# Refining a nanobody against an ETS domain, mutation by mutation

The target, an ETS domain-containing protein from Protostomia (possibly a single domain of it): IDVNISLWQFLLELLMSETRKDLLDWTDAKGEFKLIKAEEVAKLWGIRKNKPKMNYDKLSRALRYYYDRNIMKKVPGKKFSYQFVN

The starting binder, a 125-residue nanobody: EVQLVESGGGLVQPGGSLRLSCAASGVTGSIYLRGWFRQAPGKGREFVATHTSHKGTSRTNYADSVKGRFTISRDNAGNSVYLQMNSLRAEDTAVYYCLFVIISYDDDDNPRLYWGQGTQVTVSS

Predicted structure:
Amino acid sequence: IDVNISLWQFLLELLMSETRKDLLDWTDAKGEFKLIKAEEVAKLWGIRKNKPKMNYDKLSRALRYYYDRNIMKKVPGKKFSYQFVN
Amino acid sequence: EVQLVESGGGLVQPGGSLRLSCAASGVTGSIYLRGWFRQAPGKGREFVATHTSHKGTSRTNYADSVKGRFTISRDNAGNSVYLQMNSLRAEDTAVYYCLFVIISYDDDDNPRLYWGQGTQVTVSS
Repeated sequence: IDVNISLWQFLLELLMSETRKDLLDWTDAKGEFKLIKAEEVAKLWGIRKNKPKMNYDKLSRALRYYYDRNIMKKVPGKKFSYQFVN
Repeated sequence: EVQLVESGGGLVQPGGSLRLSCAASGVTGSIYLRGWFRQAPGKGREFVATHTSHKGTSRTNYADSVKGRFTISRDNAGNSVYLQMNSLRAEDTAVYYCLFVIISYDDDDNPRLYWGQGTQVTVSS
């Protein structure tokens, strides 16, 4: 397992493989996805990075760094929903 | 800036075939992913097929609804992506969008998603 993987790559891998649609899936809008079971997604991310104390609070903080880098944005008014920017 | 030009959509009878093309210009980075999505009237955007290239390894993935009927491919340079659609059904009717995910240089923490304008595919008798 490549522990140098970025959070956005990890999320895209799950979304494109369709292996965990119970945990996260695309929504109606272009590039928008929802963390259906956000803490379970955070657990998977923690396993992938060998960080057993990973949780959604930490994952969501990491996603906020993507806003300034114009990689993702939070979807206003929708819980646990994010959108890849372009 | 990266621009994507889609082509190959149209009206076709059930059981027919179409080949979609998407050509990228202005690419100034590493292409991590090439893909196709579709959006039918009144529905959300649905994944169709992707080709991912990462660290010398490539993978293709297909939505269950199109496996065995659709094939994703690309040219040798990697700036064009294709979708061969066989055995088309009415439920394949949608606007099809190509997607490129490009990392602007060696920093894999800076991806950009580029979407095409869409090409209409209509499967109707």

The site on the target includes the helical residues W8, Q9, L12, E13, M16 and R69, the strand residues W26 and F84, and loop residues such as D2, S6, K30 and I71. It thus mixes hydrophobic surface with polar and charged groups.

All structures and binding outcomes here are a prediction model's estimates, not measurements. Each candidate is made from the best design so far, called the template, and compared with it. Numbering is sequential along each chain, with no antibody scheme.

## 1. R to Q at position 34

The predicted outcome of this mutation is improved binding. Neither side chain at this CDR1 position holds a steady contact with the target.

Elsewhere, binder D109 gains a hydrogen bond to target W8 and a salt bridge to target R69. Binder R45 leaves the like-charged target K30 for target A29. The benefit therefore seems indirect, and Q34 enters the template.

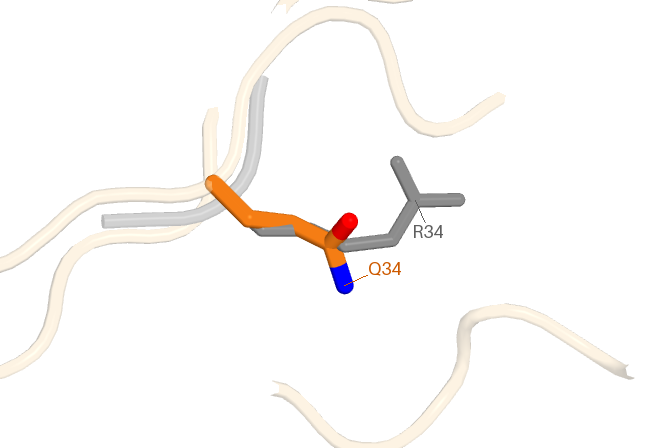
R to Q at position 34, with no target residue near enough to draw; close-ups show old side chains in gray, new ones in orange and target residues in blue. Each close-up shows one of several predicted models, with close polar atoms joined by dashes; only those that persist from model to model count as bonds in the text.

## 2. S to N at position 53

Against the template, this candidate's modelled binding is judged equivalent. Neither polar side chain engages the target steadily from this CDR2 position. Binder R45, Y97 and G116 pick up contacts with target K30, to no evident advantage, and the template stays.

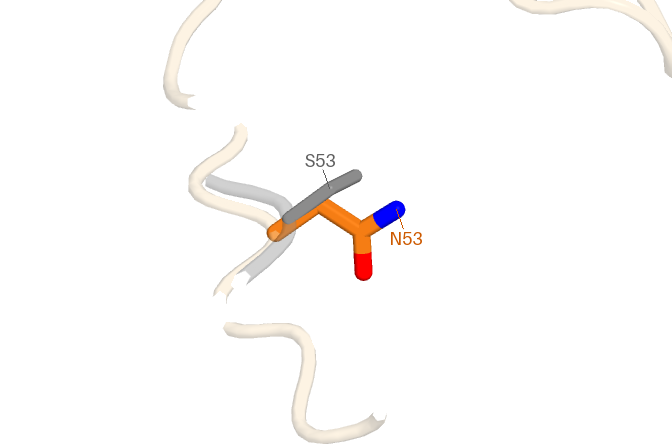
S to N at position 53, with no target residue near enough to draw.

## 3. L to G at position 33, S to N at position 53, I to T at position 103

This candidate versus the template: predicted stronger. In CDR1, glycine gives up most of leucine's contact with target M16. N53 still has no steady partner, and T103 in CDR3 lies against target W8 as isoleucine did.

Target M16 loses binder F37 and F47, but gains binder T52 and a hydrogen bond from binder T50 to its backbone. Binder R59 also forms a salt bridge with target E13. Removing leucine may let CDR2 settle closer, though no mutation can be credited alone. All three carry forward.

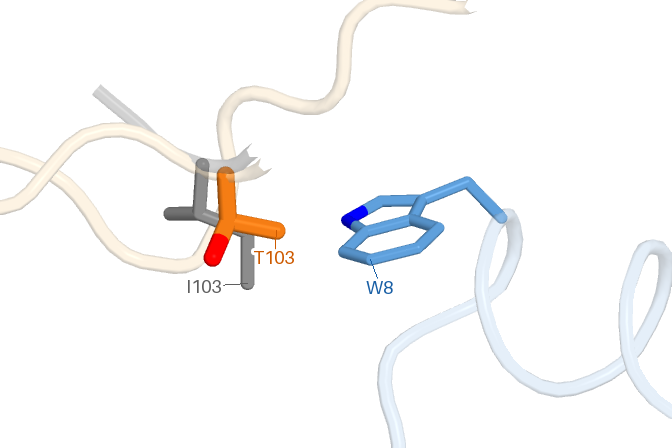
I to T at position 103, with target W8.

## 4. Q to M at position 34, H to D at position 54

The bottom line on this pair is poorer predicted binding. Position 34 only grazes target M16, before and after. In CDR2, histidine brushes target D2 and Q9, while aspartate brushes only the latter.

The salt bridge from binder R59 to target E13 disappears, as do the contacts of binder Y32 with target W8 and binder W115 with target G31. These losses may explain the decline, but cannot be assigned to either mutation. The template is unchanged.

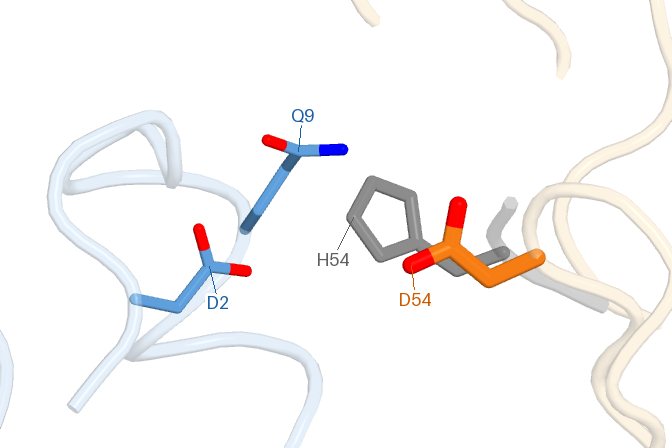
H to D at position 54, with target D2 and Q9.

## 5. T to V at position 50

Consider this CDR2 mutation: expected affinity is lowered. Valine resembles threonine in shape and still rests against target M16, but it has no hydroxyl to bond with that residue's backbone. The hydrogen bond is probably what matters, and T50 stays.

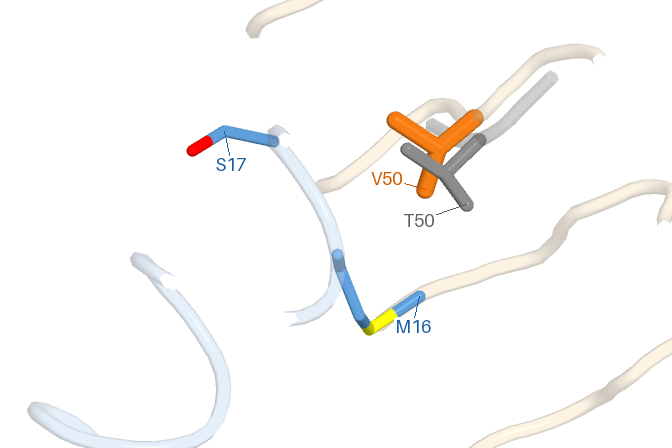
T to V at position 50, with target M16 and S17.

## 6. G to L at position 33, D to E at position 108, D to N at position 109

Where these mutations are made, computed affinity slips. In CDR3, neutral N109 keeps the hydrogen bonds to target S6 and W8 but loses the salt bridge and backbone hydrogen bond to target R69. Position 108 still only skims target W8.

Leucine returns to target M16 along with binder F37 and F47, while binder T50's hydrogen bond and T52's contact vanish. Either region could account for the loss. None of the mutations is kept.

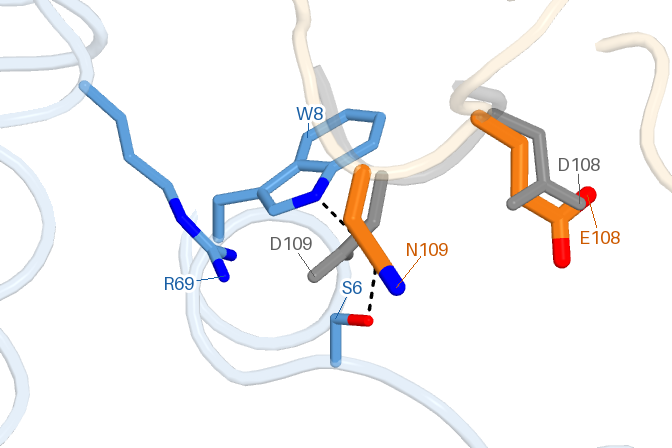
D to N at position 109 and D to E at position 108, with target S6, W8 and R69.

## 7. P to D at position 111

The predicted outcome is a large loss of binding. In the template, this CDR3 proline nestles against target W8 and I71. The candidate cannot be placed reliably, so its contacts are unknown. A charge probably suits this hydrophobic spot poorly, and the loop may also miss proline's rigidity. P111 stays.

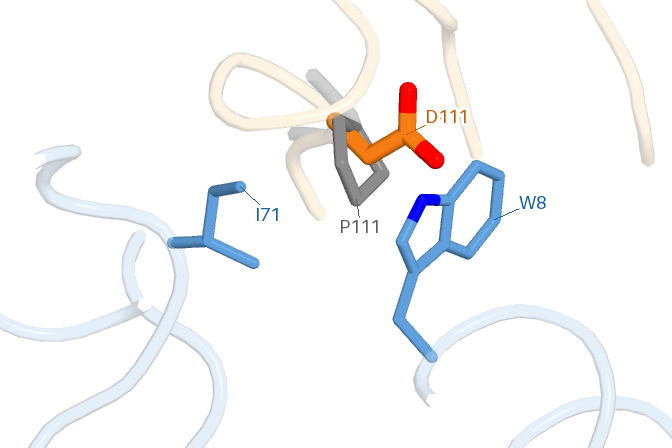
P to D at position 111, laid onto the template's pose, with target W8 and I71.

## 8. T to I at position 52, D to P at position 108

Against the template, modelled binding is judged better. Position 52 still meets target M16, and position 108 remains at the fringe of target W8, so the contacts alone do not explain the gain. Isoleucine may be a better hydrophobic partner for methionine, and proline may steady CDR3. Both join the template.

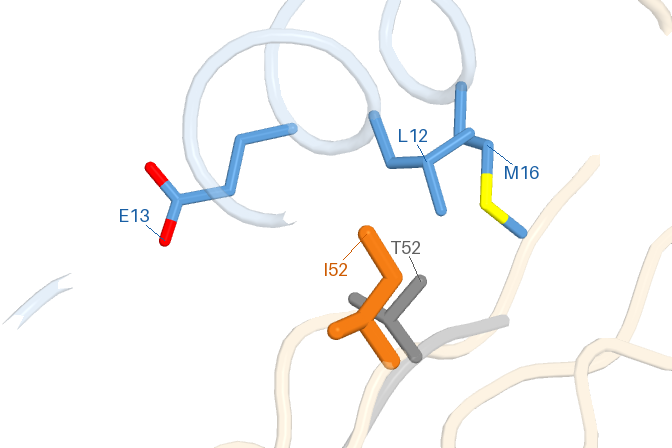
T to I at position 52, with target L12, E13 and M16.

## 9. Y to I at position 32, Y to R at position 114

This pair versus the template: predicted much weaker. Y32 in CDR1 spans target W8 and Q9, whereas isoleucine reaches only W8. Position 114 in CDR3 hardly meets target N86 in either form.

New contacts from binder I52 to target E13 and from binder N110 to the backbone of target R69 do not compensate. Losing the ring at 32 is the likelier cause, though it is not isolated. The template stays.

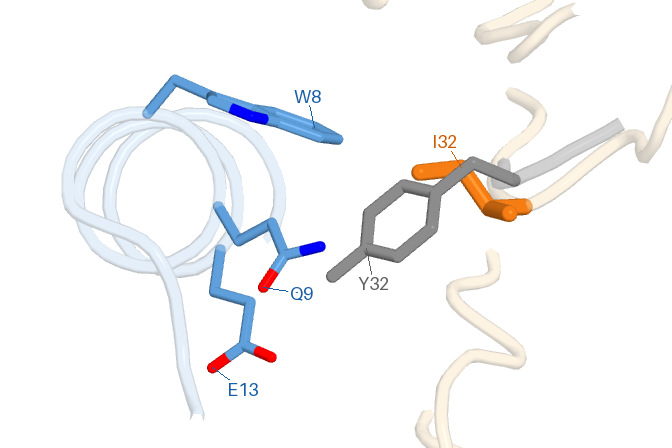
Y to I at position 32, with target W8, Q9 and E13.

## 10. D to S at position 107, L to G at position 113

The bottom line is far poorer predicted binding. In the template's CDR3, D107 forms a salt bridge with target R69. Binder L113 sits against target L12, W26 and F84, with a backbone hydrogen bond to target N86.

No dependable bound arrangement emerges for the candidate. Serine removes a charge, and glycine would plausibly leave the hydrophobic patch uncovered and loosen the loop. Neither is kept.

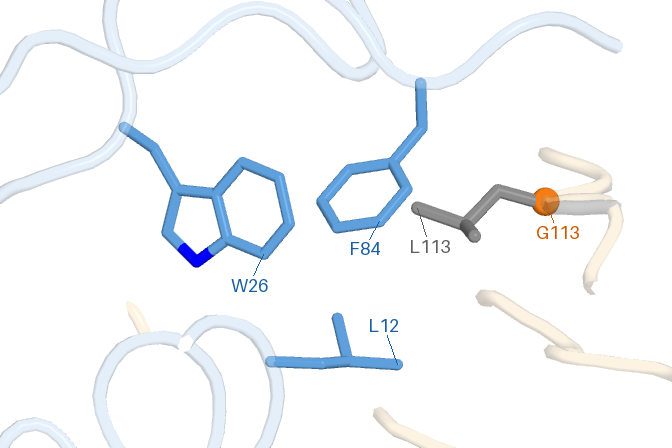
L to G at position 113, with target L12, W26 and F84.

## 11. H to D at position 54, S to T at position 58

Consider this CDR2 pair: expected affinity is raised. Local contacts do not explain why. Aspartate trades histidine's hydrogen bond to target D2 for a place near the like charges of target D2 and E13, and position 58 has no steady contact either way.

Elsewhere, binder Y32 gains target L12 and binder F37 regains target M16, while binder Y97 and G116 release target K30. Better hydrophobic seating may outweigh the repulsion. D54 also appears in the poorer candidate 4, so its companions seem to matter. Both mutations carry forward.

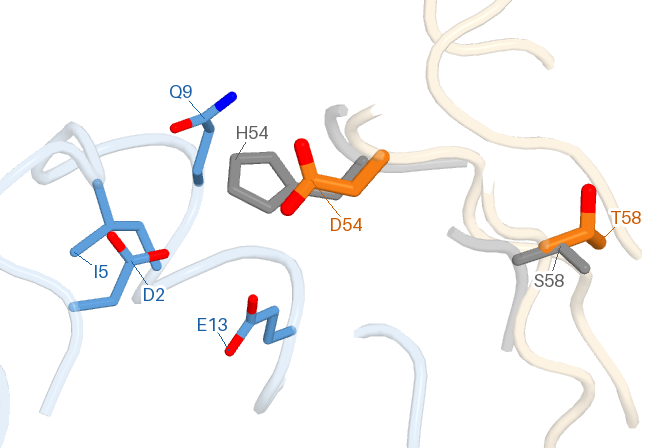
H to D at position 54 and S to T at position 58, with target D2, I5, Q9 and E13.

## 12. D to W at position 107

Where this mutation is made, computed affinity is about preserved. The salt bridge to target R69 goes, and tryptophan finds no steady partner. That bridge appears dispensable, which points to binder L113 as the main loss in candidate 10. The template keeps D107.

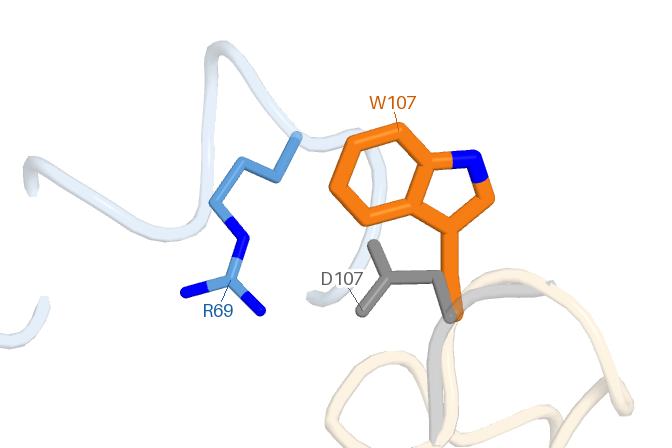
D to W at position 107, with target R69.

## 13. R to W at position 112, L to W at position 113

The predicted outcome of these CDR3 mutations is a large loss. Position 112 exchanges a hydrogen bond to the backbone of target N70 for contact with target N86. W113 touches target L12 and F84 but misses target W26.

Binder V101 also loses target M16 and binder N110 loses target I71, although binder I52 gains target E13. The bulky rings may unseat the loop. Neither is kept.

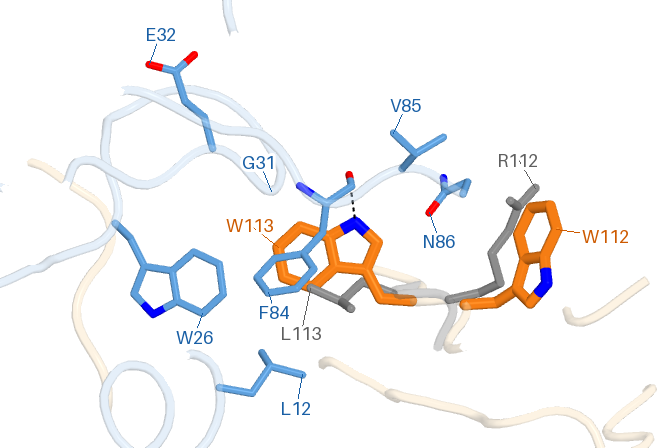
L to W at position 113 and R to W at position 112, with target L12, W26, G31, E32, F84, V85 and N86.

## 14. P to A at position 111

Against the template, modelled binding is judged far worse. Alanine retains target W8 but not target I71. Binder N110 loses I71 too, and binder D109 loses its backbone hydrogen bond to target R69. Since even an uncharged replacement fares badly, proline's ring probably both fills this spot and shapes the loop. P111 stays.

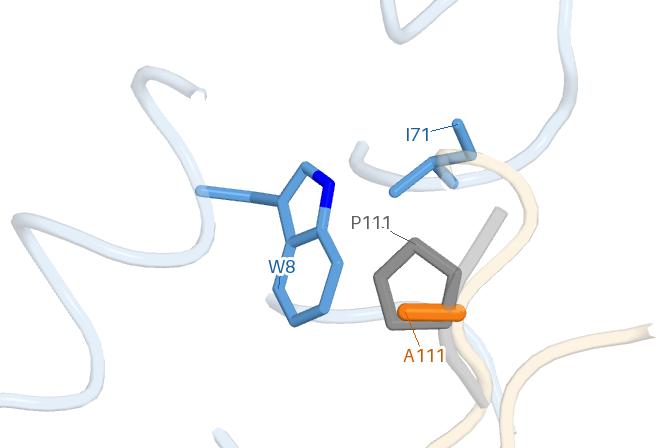
P to A at position 111, with target W8 and I71.

## 15. I to T at position 52, T to S at position 58

These reversions versus the template: predicted weaker. Position 52 still contacts target M16, and position 58 still lacks a steady partner. However, binder F37 and F47 lose target M16, and binder Y32 loses target Q9. The larger side chains may support the surrounding fit, though their shares cannot be separated. I52 and T58 stay.

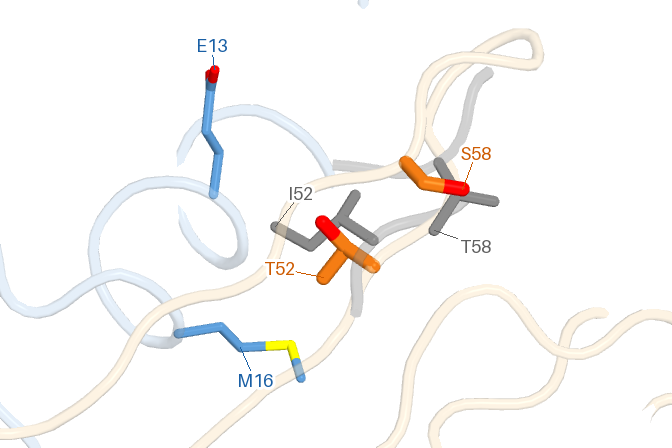
I to T at position 52 and T to S at position 58, with target E13 and M16.

## 16. Y to Q at position 32, D to W at position 107, D to L at position 109

The bottom line on this trio is much poorer predicted binding. Q32 keeps target W8 but loses target Q9 and L12. L109 forfeits aspartate's bonds to target S6, W8 and R69, and only grazes target W8 and I71. W107 again drops its salt bridge to target R69.

Because W107 alone changes little, positions 32 and 109 are the likelier causes, although removing both acids near target R69 may add a cost. The template stays.

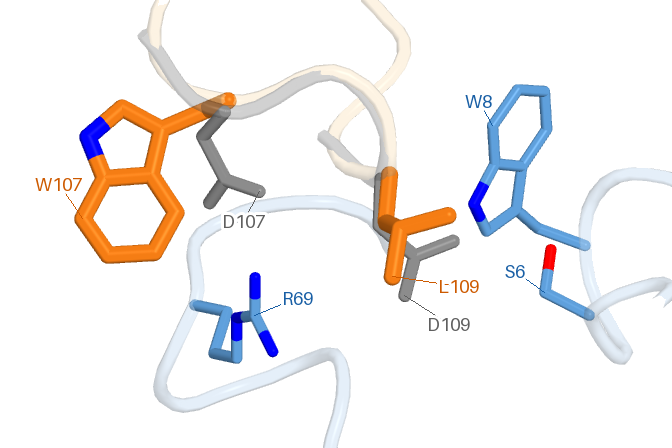
D to L at position 109 and D to W at position 107, with target S6, W8 and R69.

## 17. G to N at position 33, D to E at position 109

Consider this pair: expected affinity is sharply lowered. Glutamate keeps the charge and the hydrogen bonds to target S6 and W8, yet loses its links to target R69, suggesting that length matters too.

N33 presses against target M16, which binder F37 loses. Binder Y32 parts from target L12, and the salt bridge from binder K55 to target D2 breaks. Either mutation could be responsible, and neither is kept.

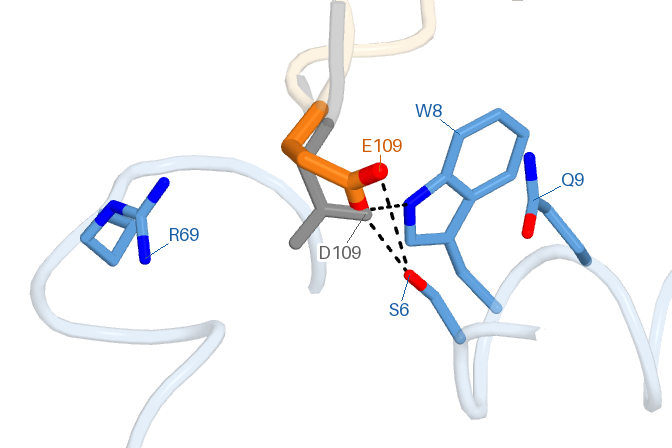
D to E at position 109, with target S6, W8, Q9 and R69.

## What this target wants from a binder

The best design is candidate 11: EVQLVESGGGLVQPGGSLRLSCAASGVTGSIYGQGWFRQAPGKGREFVATHINDKGTTRTNYADSVKGRFTISRDNAGNSVYLQMNSLRAEDTAVYYCLFVITSYDDPDNPRLYWGQGTQVTVSS

It carries G33, Q34, I52, N53, D54, T58, T103 and P108. Its predicted binding is far better than the starting binder's, and its interface is modelled with confidence.

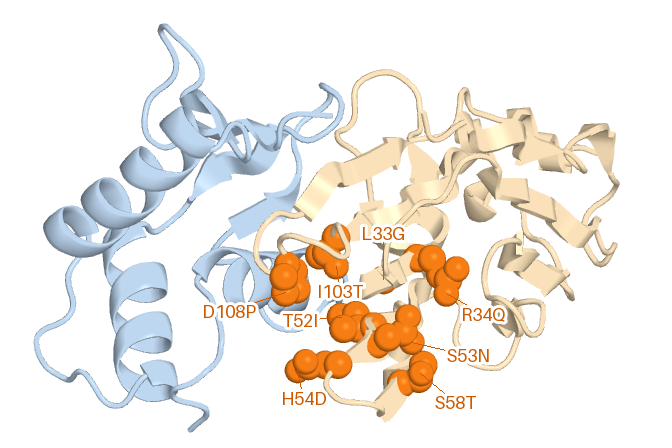
The final complex, with the target in pale blue, the binder in pale orange and side chains that differ from the start as orange spheres.

In CDR3, the predictions most clearly favor proline at 111, against target W8 and I71. Combined mutations also support leucine at 113, covering target L12, W26 and F84, and aspartate at 109, linking target S6, W8 and R69. Position 107 appears more tolerant.

Around target M16, they favor threonine at 50 for its hydrogen bond to the backbone, with the binder's framework F37 and F47 alongside. Less directly, they support hydrophobic isoleucine at 52, glycine at 33, and tyrosine at 32 across target W8, Q9 and L12. Glutamine is favored over arginine at 34 despite having no steady contact.

The predictions argue against replacing the proline at 111, removing the hydroxyl at 50 or the ring at 32, greatly resizing 113, and changing the charge or length of 109.